User: The target is an acetyltransferase with multiple hexapeptide repeats.

Target sequence: MKNPFTLWLYWLVQKTVLEIKYRGSNLQLGYLTNIKGSTFGEYNRLYDHVRLWHSTVGSYTYIAKNSQISRSHIGKFCAIGPNVQMGLGTHPTSTFVSIHPAFYSKAKQVAITFSGTDSFTEHMPVSIGNDVWIGANVIIADGVTIGDGAIIAAGAVVTKNVTPYEVVGGVPAKNIKYRFTDSQIAFLLAFKWWEKDKEWLARNAEHMLDIEKLQQTFDR

Starting binder: DLLGLDPREREMLRIMMQYQALEFRLRRLGGDRSSPESKRIQREMAELVYDNADAIEDAQRAFGDGDPEFSSREIREAARELIREVDR

Modelled complex:
């Protein structure tokens, strides 16, 4: 039976199993999270009402409340804001006469289908790199890749790939600036500090406060 | 009944409340996750889940769209792995 209490109980069951499974990895799950077919690295946190389906999350990443994420690969050290939507699917925009899945899908979204086959690819994965900040109320279209170190300003609608360390915003999202110089970006992409182990990160945390100092210390 | 729970749902509520009681006890110990009492509580939490893995799988069917997210085999393996970690 579905009512507010049974929905809460289902959440508690799911939370319990996931927290047992990922106890060594320190997974934290908020109130009424909804998780399907997803995997986690270490030190991840999903806040209240996050829905995460068919996705992978690296390590040291958090996803703020009410975000809905499907068919997405999310890297390490990401900060994903509240009310973010990505990987929710698509409909044909050309060649197919109708946009309605009753003509190309067996799934019966309206309890009927006229199709005996699945003839349109409804989902394309979203890829989010490492050290990515996604602001509140961002929408990311299917098939988009967000490069390492990118920033997506709050309220943006991202319809095209975002390059590493690029800052984008608006509807549709457009370039605002880059976080660093070309030399610094090249260094960071080669150095990949997000791949260093926890002991290295702890020893070198002070270098993370200043790109010039990090580069001076570790750039050959 | 008043909550609209069938017998399977009532059993699952009972199991989850036992788990929550253990979790509250674990939290009251603070940050020492390696103490004998902390390890004992974590083992009890894992054993509760292990012993009830079939009921947990069945509850997933009762609540959702009929396909459990976790099989009882997967649930038991997760619980067993936690026991191994605690015993280290």
């Amino acid at each position: 039976m579905k009512n507010p209490f049974t929905l809460w109980l289902y959440w508690l069951v799911q939370k319990t199993v996931l927290e047992i499974k990922y106890r060594g990895s320190n997974l934290q799950l908020g109130y009424l999270t909804n998780i399907k077919g997803s995997t986690f690295g270490e030190y991840n946190r999903l806040y209240d009402h996050v829905r995460l389906w068919h996705s992978t999350v690296g390590s040291y990443t958090y996803i703020a409340k009410n975000s809905q994420i499907s068919r997405s690969h999310i890297g390490k050290f990401c900060a994903i804001g509240p009310n973010v939507q990505m990987g929710l699917g698509t409909h044909p925009t050309s060649t197919f006469v109708s946009i309605h899945p009753a003509f190309y899908s067996k799934a019966k979204q309206v309890a009927i289908t006229f199709s005996g086959t699945d003839s349109f690819t409804e989902h394309m994965p979203v890829s989010i790199g490492n050290d990515v900040w996604i602001g509140a109320n961002v929408i990311i279209a299917d098939g988009v890749t967000i490069g390492d170190g990118a920033i997506i300003a709050a309220g943006a609608v991202v319809t095209k790939n975002v390059t590493p360390y690029e800052v984008v915003g608006g509807v549709p999202a457009k370039n605002i600036k880059y976080r660093f110089t070309d030399s610094q970006i090249a260094f960071l992409l080669a150095f990949k500090w997000w791949e260093k182990d926890k002991e290295w990160l702890a020893r070198n945390a002070e270098h993370m406060l200043d790109i010039e100092k990090l580069q001076q210390t570790f750039d050959r | 009944d008043l909550l609209g729970l069938d017998p399977r749902e009532r059993e699952m509520l009972r199991i989850m409340m036992q788990y929550q009681a253990l979790e509250f006890r674990l939290r009251r110990l603070g940050g020492d996750r390696s103490s004998p009492e902390s390890k004992r509580i974590q083992r009890e939490m894992a054993e509760l889940v292990y012993d009830n893995a079939d009921a947990i799988e069945d509850a997933q069917r009762a609540f959702g769209d009929g396909d459990p997210e976790f099989s009882s085999r997967e649930i038991r393996e997760a619980a067993r792995e936690l026991i191994r970690e605690v015993d280290r």

Every structure and outcome here is computed, and none comes from measurement.

How do Arg8 to Leu and Ile56 to Phe affect recognition? Binder Arg8, in helix 1, has no lasting contact, and Ile56, in helix 2, grazes target Val13 and Val17.

Expert: Predicted recognition improves, making this variant the parent. Phe56 lies against target Val13, Thr16 and Val17, while Leu8 makes no steady contact. The ring probably covers this largely nonpolar helix face better, though neither swap is tested alone.

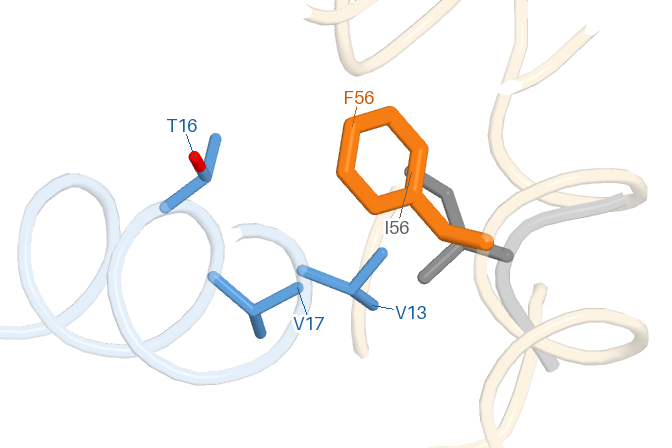
Ile56 to Phe beside target Val13, Thr16 and Val17, with the old side chain gray, the new one orange and target residues blue. In every panel, a dashed line is a polar contact in that particular model; some don't hold up in repeat predictions, and the text doesn't count them.

User: Do Gln42 to Ser and Ala79 to Phe enhance binding? Gln42, in helix 2, brushes target Arg23, and Ala79, in helix 3, brushes target Ile20.

Expert: No, predicted binding drops sharply, and the parent stays. The variant has no reliable placement on the target, so contacts cannot explain the loss. A ring may simply not fit at position 79.

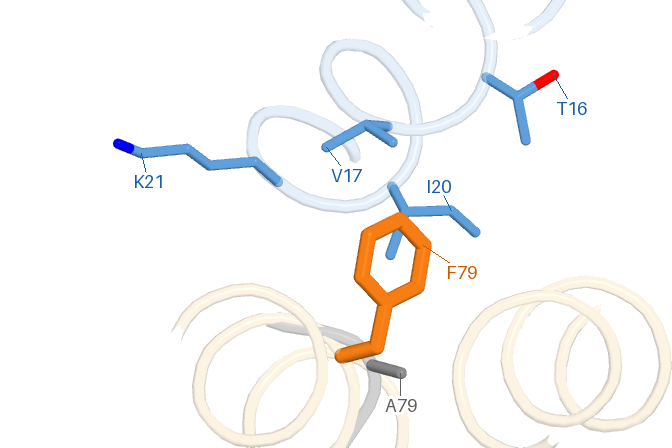
Ala79 to Phe, overlaid on the parent's pose, near target Thr16, Val17, Ile20 and Lys21.

User: Does Met16 to Leu, in helix 1, undermine the parent? The methionine rests on target Leu12 and Thr16.

Expert: No, it builds on the parent's predicted binding and is carried forward. Leu16 meets target Leu12 and Val13, and binder Glu9 gains target Leu9. A compact, branched side chain may suit this aliphatic patch better than flexible methionine.

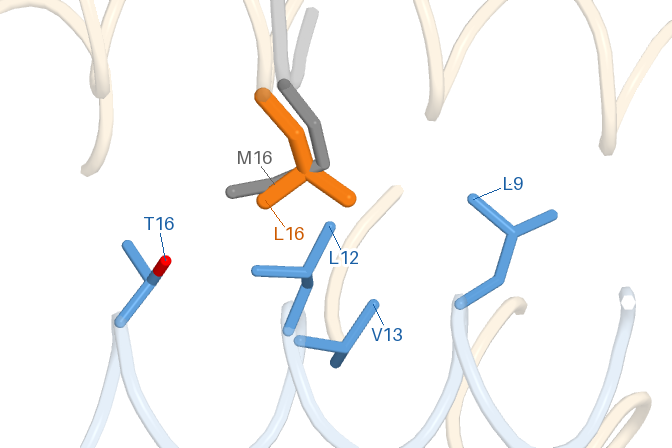
Met16 to Leu among target Leu9, Leu12, Val13 and Thr16.

User: What's the verdict on Arg33 to Phe, in a loop, with Leu82 to Ala, in helix 3? Both original residues touch target Arg23, and Leu82 also touches target Ile20.

Expert: Indifferent: no real predicted change, so the parent stays. Phe33 has no stable contact and Ala82 only skims both residues, suggesting these contacts are dispensable or the effects cancel.

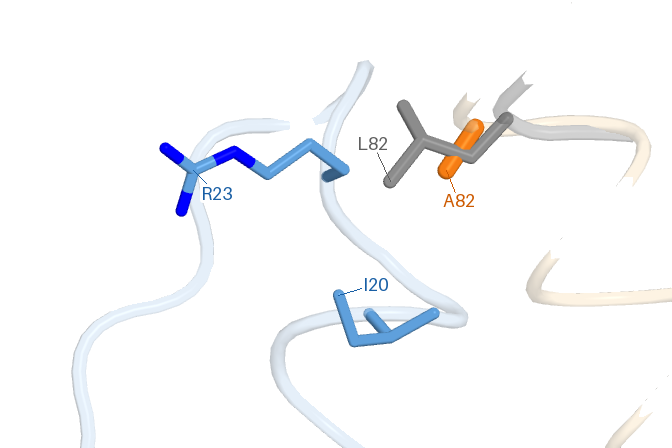
Leu82 to Ala beside target Ile20 and Arg23.

User: What is the net effect of Ala78 to Ile? This helix 3 alanine sits against target Lys21.

Expert: No net effect is predicted, and Ala78 remains. Isoleucine adds target Ile20, but binder Val49 loses that same residue, so one contact may just replace another.

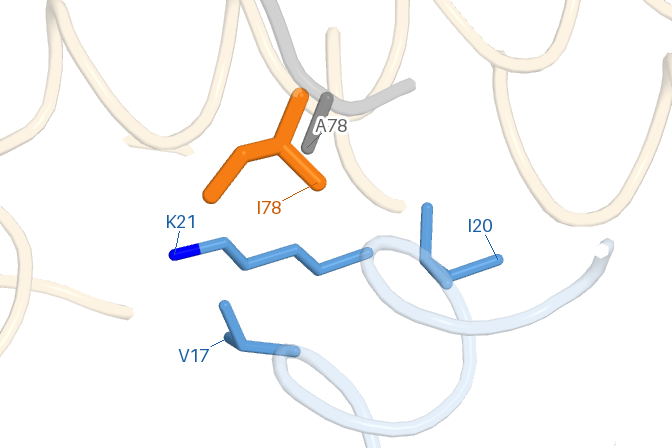
Ala78 to Ile near target Val17, Ile20 and Lys21.

User: How does Glu9 to Thr, in helix 1, affect recognition? The glutamate leans on target Leu9.

Expert: Predicted recognition looks essentially the same, so the parent stands. Thr9 touches target Phe5 instead, and binder Leu13 loses target Trp8. The charge at position 9 seems unnecessary.

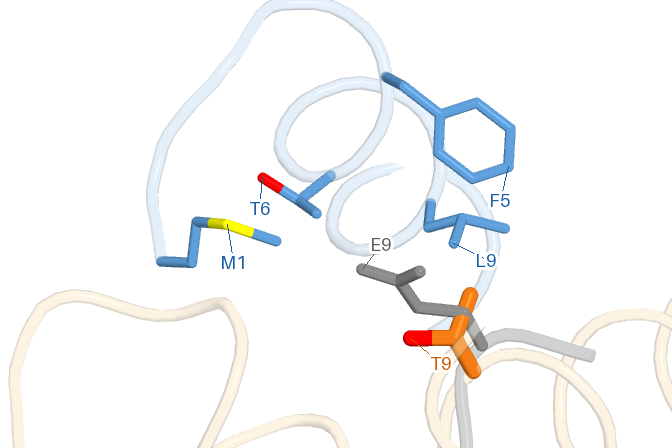
Glu9 to Thr near target Met1, Phe5, Thr6 and Leu9.

User: Do Gln20 to Arg, Leu26 to Arg, Arg33 to Asn and Phe63 to Val together enhance binding? In helix 1, Gln20 grazes target Leu12 and Leu26 grazes target Arg23, which binder Arg33 also contacts. Phe63, in helix 2, covers target Thr6, Leu9 and Tyr10.

Expert: No, modelled binding is far weaker, and the variant is dropped. Arg20 gains a hydrogen bond to target Thr16 and a salt bridge to Glu19, but binder Arg26 and Asn33 make no lasting contact. Val63 keeps only target Tyr10. Losing the ring's nonpolar coverage is a plausible cause, though four swaps share the result.

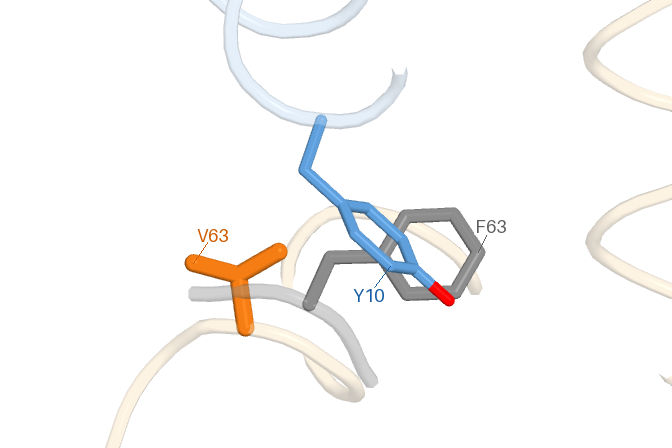
Phe63 to Val beside target Tyr10, with the old binder overlaid on the new pose.

User: Do Gln60 to Lys, Asp65 to Glu, Ala78 to Gly and Ala79 to Glu undermine the parent? Gln60, in helix 2, touches target Tyr10, and loop residue Asp65 forms salt bridges with target Lys2 and Lys36. The alanines touch target Lys21 and, lightly, Ile20, respectively.

Expert: Yes, severely in the prediction, so the parent stays. The binder shifts, Lys60 and Gly78 lose their contacts, and Glu65 bridges only target Lys36. Glu79 pairs with target Arg23, but binder Phe56 and Ala59 leave target Val13. The new ion pair apparently cannot offset disrupted packing, and glycine may also loosen helix 3.

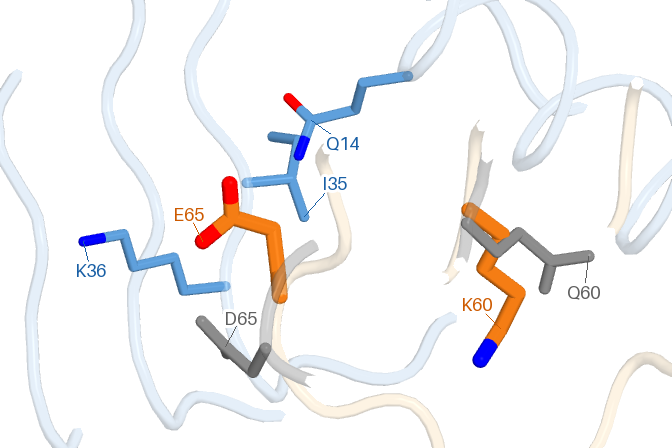
Asp65 to Glu and Gln60 to Lys near target Gln14, Ile35 and Lys36, with the old binder overlaid on the new pose.

User: What's the verdict on Asp1 to Gly, Leu5 to Phe, Met45 to Glu and Ala78 to Ile? In the opening loop, Asp1 has no steady contact and Leu5 touches target Phe5. Met45, in helix 2, skims target Ile20 and Arg23, and Ala78 meets target Lys21.

Expert: Favorable: stronger predicted binding, and this becomes the parent. Glu45 forms a salt bridge with target Arg23, and Ile78 adds target Ile20. Binder Gln42 and Tyr19 gain hydrogen bonds to target Arg23 and Glu19, respectively, while binder Gly1 and Phe5 stay unengaged. Since Ile78 alone was neutral, the polar network may help, but its share is unproven.

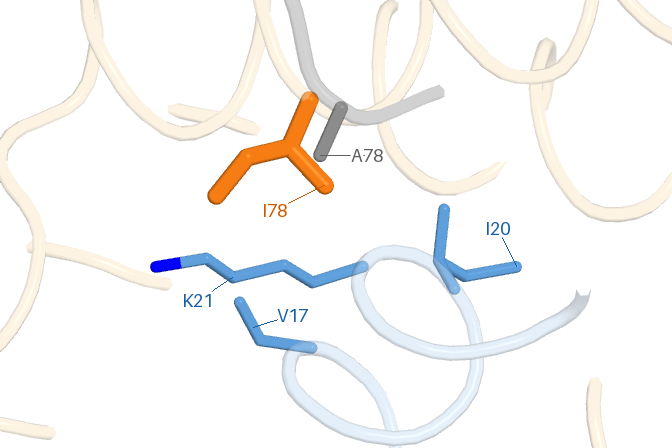
Ala78 to Ile alongside target Val17, Ile20 and Lys21.

User: What is the net effect of Glu9 to Phe? The glutamate now touches target Phe5, Thr6 and Leu9.

Expert: No net effect is computed, so Glu9 stays. The ring meets the same three residues, and nearby packing is both gained and lost. As with threonine, the position appears tolerant.

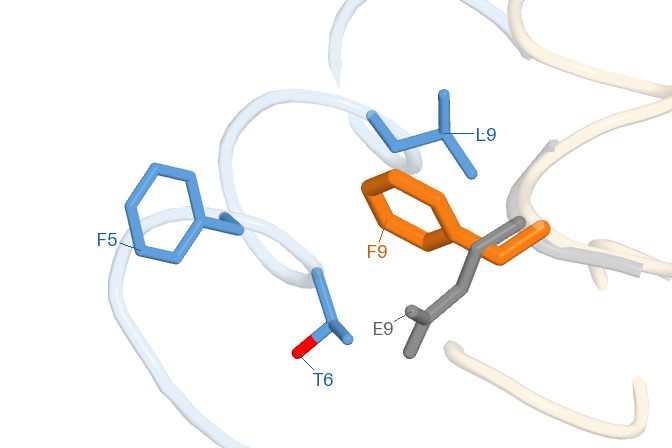
Glu9 to Phe beside target Phe5, Thr6 and Leu9.

User: How do Ala59 to Asn and Ile78 to Gln affect recognition? Ala59, in helix 2, sits on target Val13, and Ile78 on target Ile20 and Lys21.

Expert: Predicted recognition suffers greatly, and neither is kept. Asn59 still meets target Val13, while Gln78 retains only target Lys21. Alanine served at 78 without reaching target Ile20, so the likelier cost is pressing polar amides against nonpolar surface.

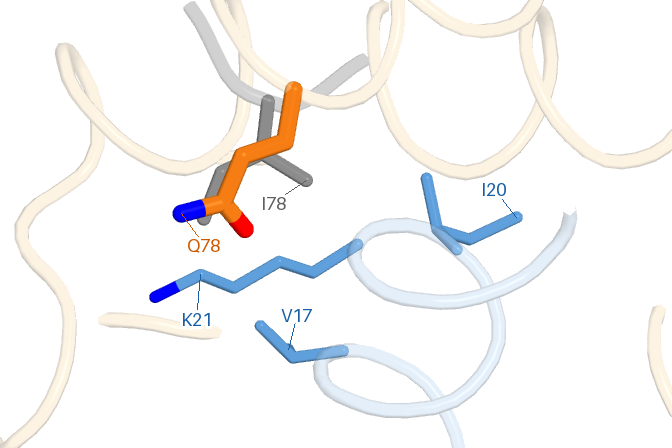
Ile78 to Gln near target Val17, Ile20 and Lys21.

User: Do Glu23 to Leu, Arg33 to Leu, Glu45 to Ser and Phe70 to Tyr enhance binding? Glu23, in helix 1, and Glu45 form salt bridges with target Arg23. Binder Glu23 and Arg33 also sit near like charges, target Glu19 and Arg23. Loop residue Phe70 covers target Val17, Leu18 and Lys21.

Expert: No, predicted binding is about unaltered, and the parent stays. Tyr70 keeps the ring's contacts, while the other three make only glancing ones. Relieved repulsion may balance the lost salt bridges, or these charges may matter little.

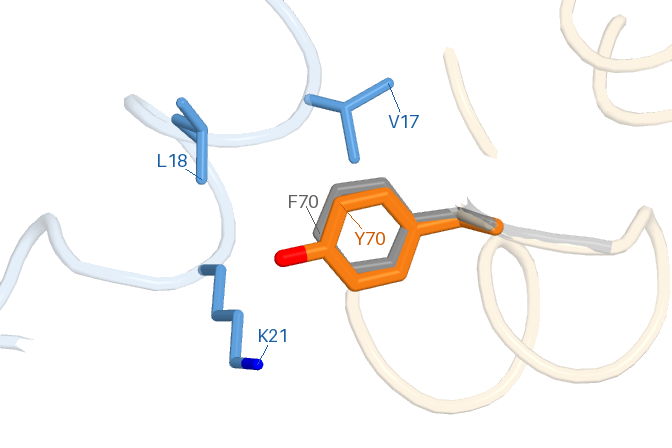
Phe70 to Tyr against target Val17, Leu18 and Lys21.

User: Does Gln42 to Asp undermine the parent? The glutamine lies against target Arg23 and hydrogen-bonds to it.

Expert: No, it keeps pace in the prediction, and Gln42 remains. Asp42 makes a salt bridge instead, perhaps adding little because that arginine already has two acidic partners.

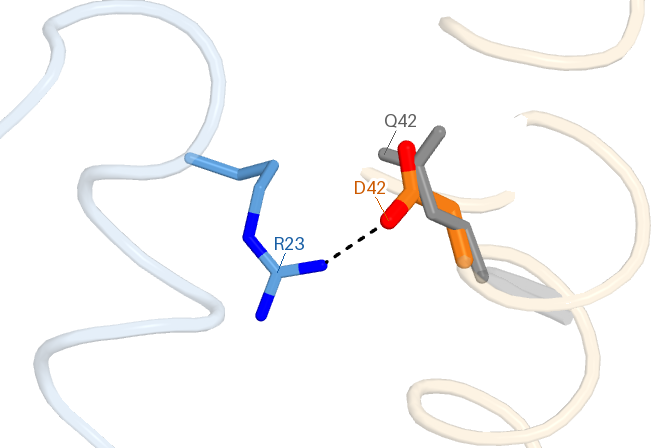
Gln42 to Asp beside target Arg23.

User: What's the verdict on Gln42 to Trp with Leu82 to Phe? Both original residues contact target Arg23, and Leu82 also meets target Ile20.

Expert: Unfavorable: weaker predicted binding, so the parent holds. Trp42 loses the hydrogen bond, Phe82 keeps leucine's contacts, and binder Tyr19 leaves target Ile20. Two larger rings may crowd this region.

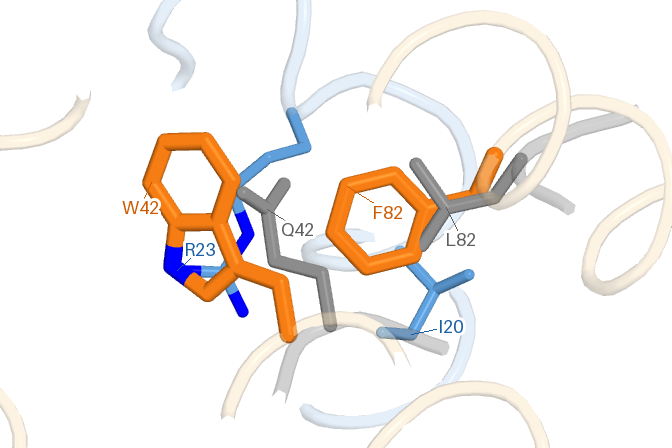
Leu82 to Phe and Gln42 to Trp near target Ile20 and Arg23.

User: What is the net effect of Gln60 to Phe? The glutamine rests on target Tyr10.

Expert: None to speak of is predicted, and Gln60 stays. The ring adds target Val13, Gln14 and Val17, but binder Ile75 loses Val17, possibly offsetting the wider reach.

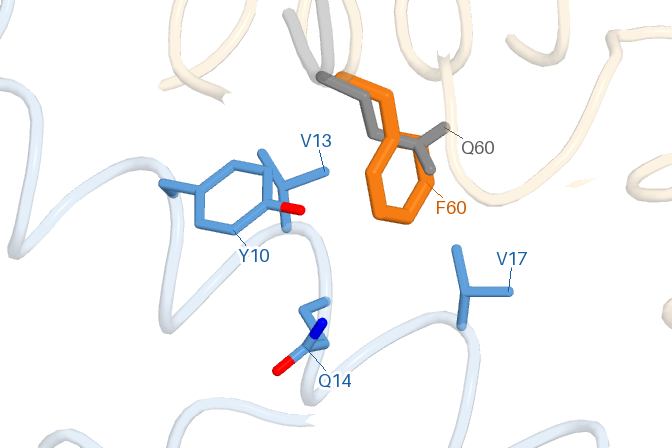
Gln60 to Phe among target Tyr10, Val13, Gln14 and Val17.

User: How does Met17 to Phe, in helix 1, affect recognition? The methionine skims target Trp8 and Leu12.

Expert: Predicted recognition is much the same, so the parent stays. Phe17 finds no lasting contact, suggesting a peripheral position.

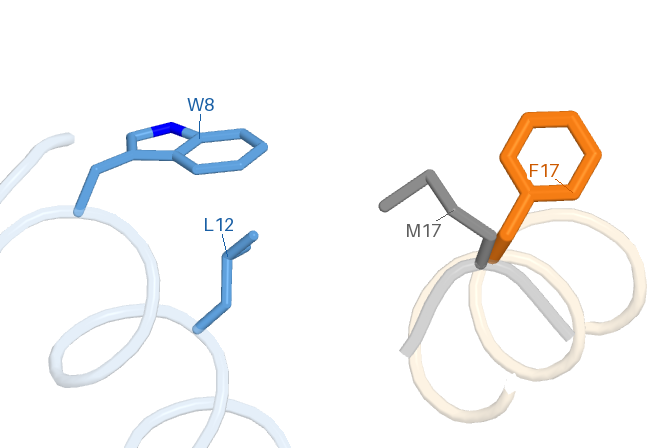
Met17 to Phe near target Trp8 and Leu12.

User: Do Leu13 to Tyr, Leu16 to Trp, Gln42 to Glu and Ile75 to Tyr enhance binding? In helix 1, Leu13 meets target Trp8 and Leu9, and Leu16 meets target Leu12 and Val13. Gln42 bonds to target Arg23, and Ile75, in helix 3, touches target Val17.

Expert: No, predicted binding falls steeply, and the variant is dropped. Tyr13 only grazes target Leu9, and Trp16 keeps just target Leu12. Glu42 bridges to target Arg23 and Tyr75 retains target Val17, but binder Phe56 loses target Thr16. Since aspartate was tolerated at 42, the bulky rings are the likelier cause.

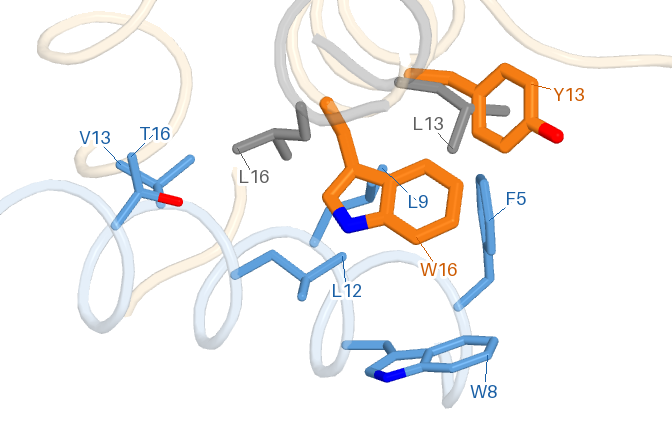
Leu16 to Trp and Leu13 to Tyr near target Phe5, Trp8, Leu9, Leu12, Val13 and Thr16.

User: Which design is best overall, and what does this target want?

Expert: The best carries Asp1 to Gly, Leu5 to Phe, Arg8 to Leu, Met16 to Leu, Met45 to Glu, Ile56 to Phe and Ala78 to Ile. Its predicted binding is far better than the start's, with a confidently modelled interface.

Final binder: GLLGFDPLEREMLRILMQYQALEFRLRRLGGDRSSPESKRIQREEAELVYDNADAFEDAQRAFGDGDPEFSSREIREIARELIREVDR

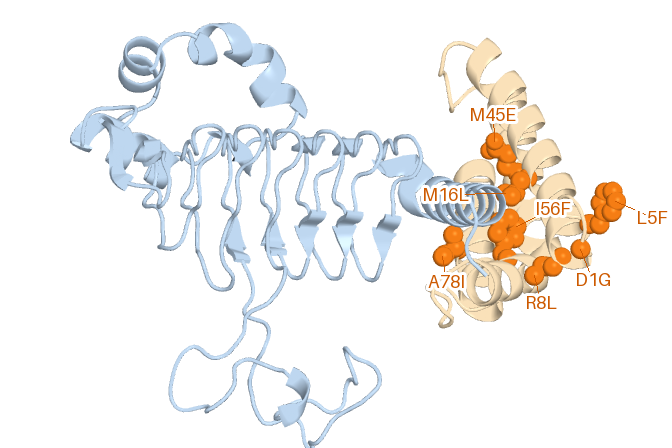
The final complex, with the target pale blue, the binder pale orange and side chains that differ from the start as orange spheres.

The predictions favor close nonpolar packing along the target helix from Phe5 to Ile20. On the binder, that means leucines at 13 and 16, rings at 56, 63 and 70, alanines at 59 and 79, and aliphatic residues at 75 and 78. Of these, only Leu16 shows a gain in isolation.

Around that core, binder Tyr19, Gln42 and Glu45 give target Arg23 polar partners, and binder Asp65 pairs with target Lys2 and Lys36, though a further salt bridge to Arg23 brings no predicted gain. Binder positions 9, 17 and 60 accept phenylalanine without benefit.

Judging from combined swaps, the predictions favor avoiding large rings at 13, 16, 75 and 79, polar residues at 59 and 78, and a smaller side chain at 63.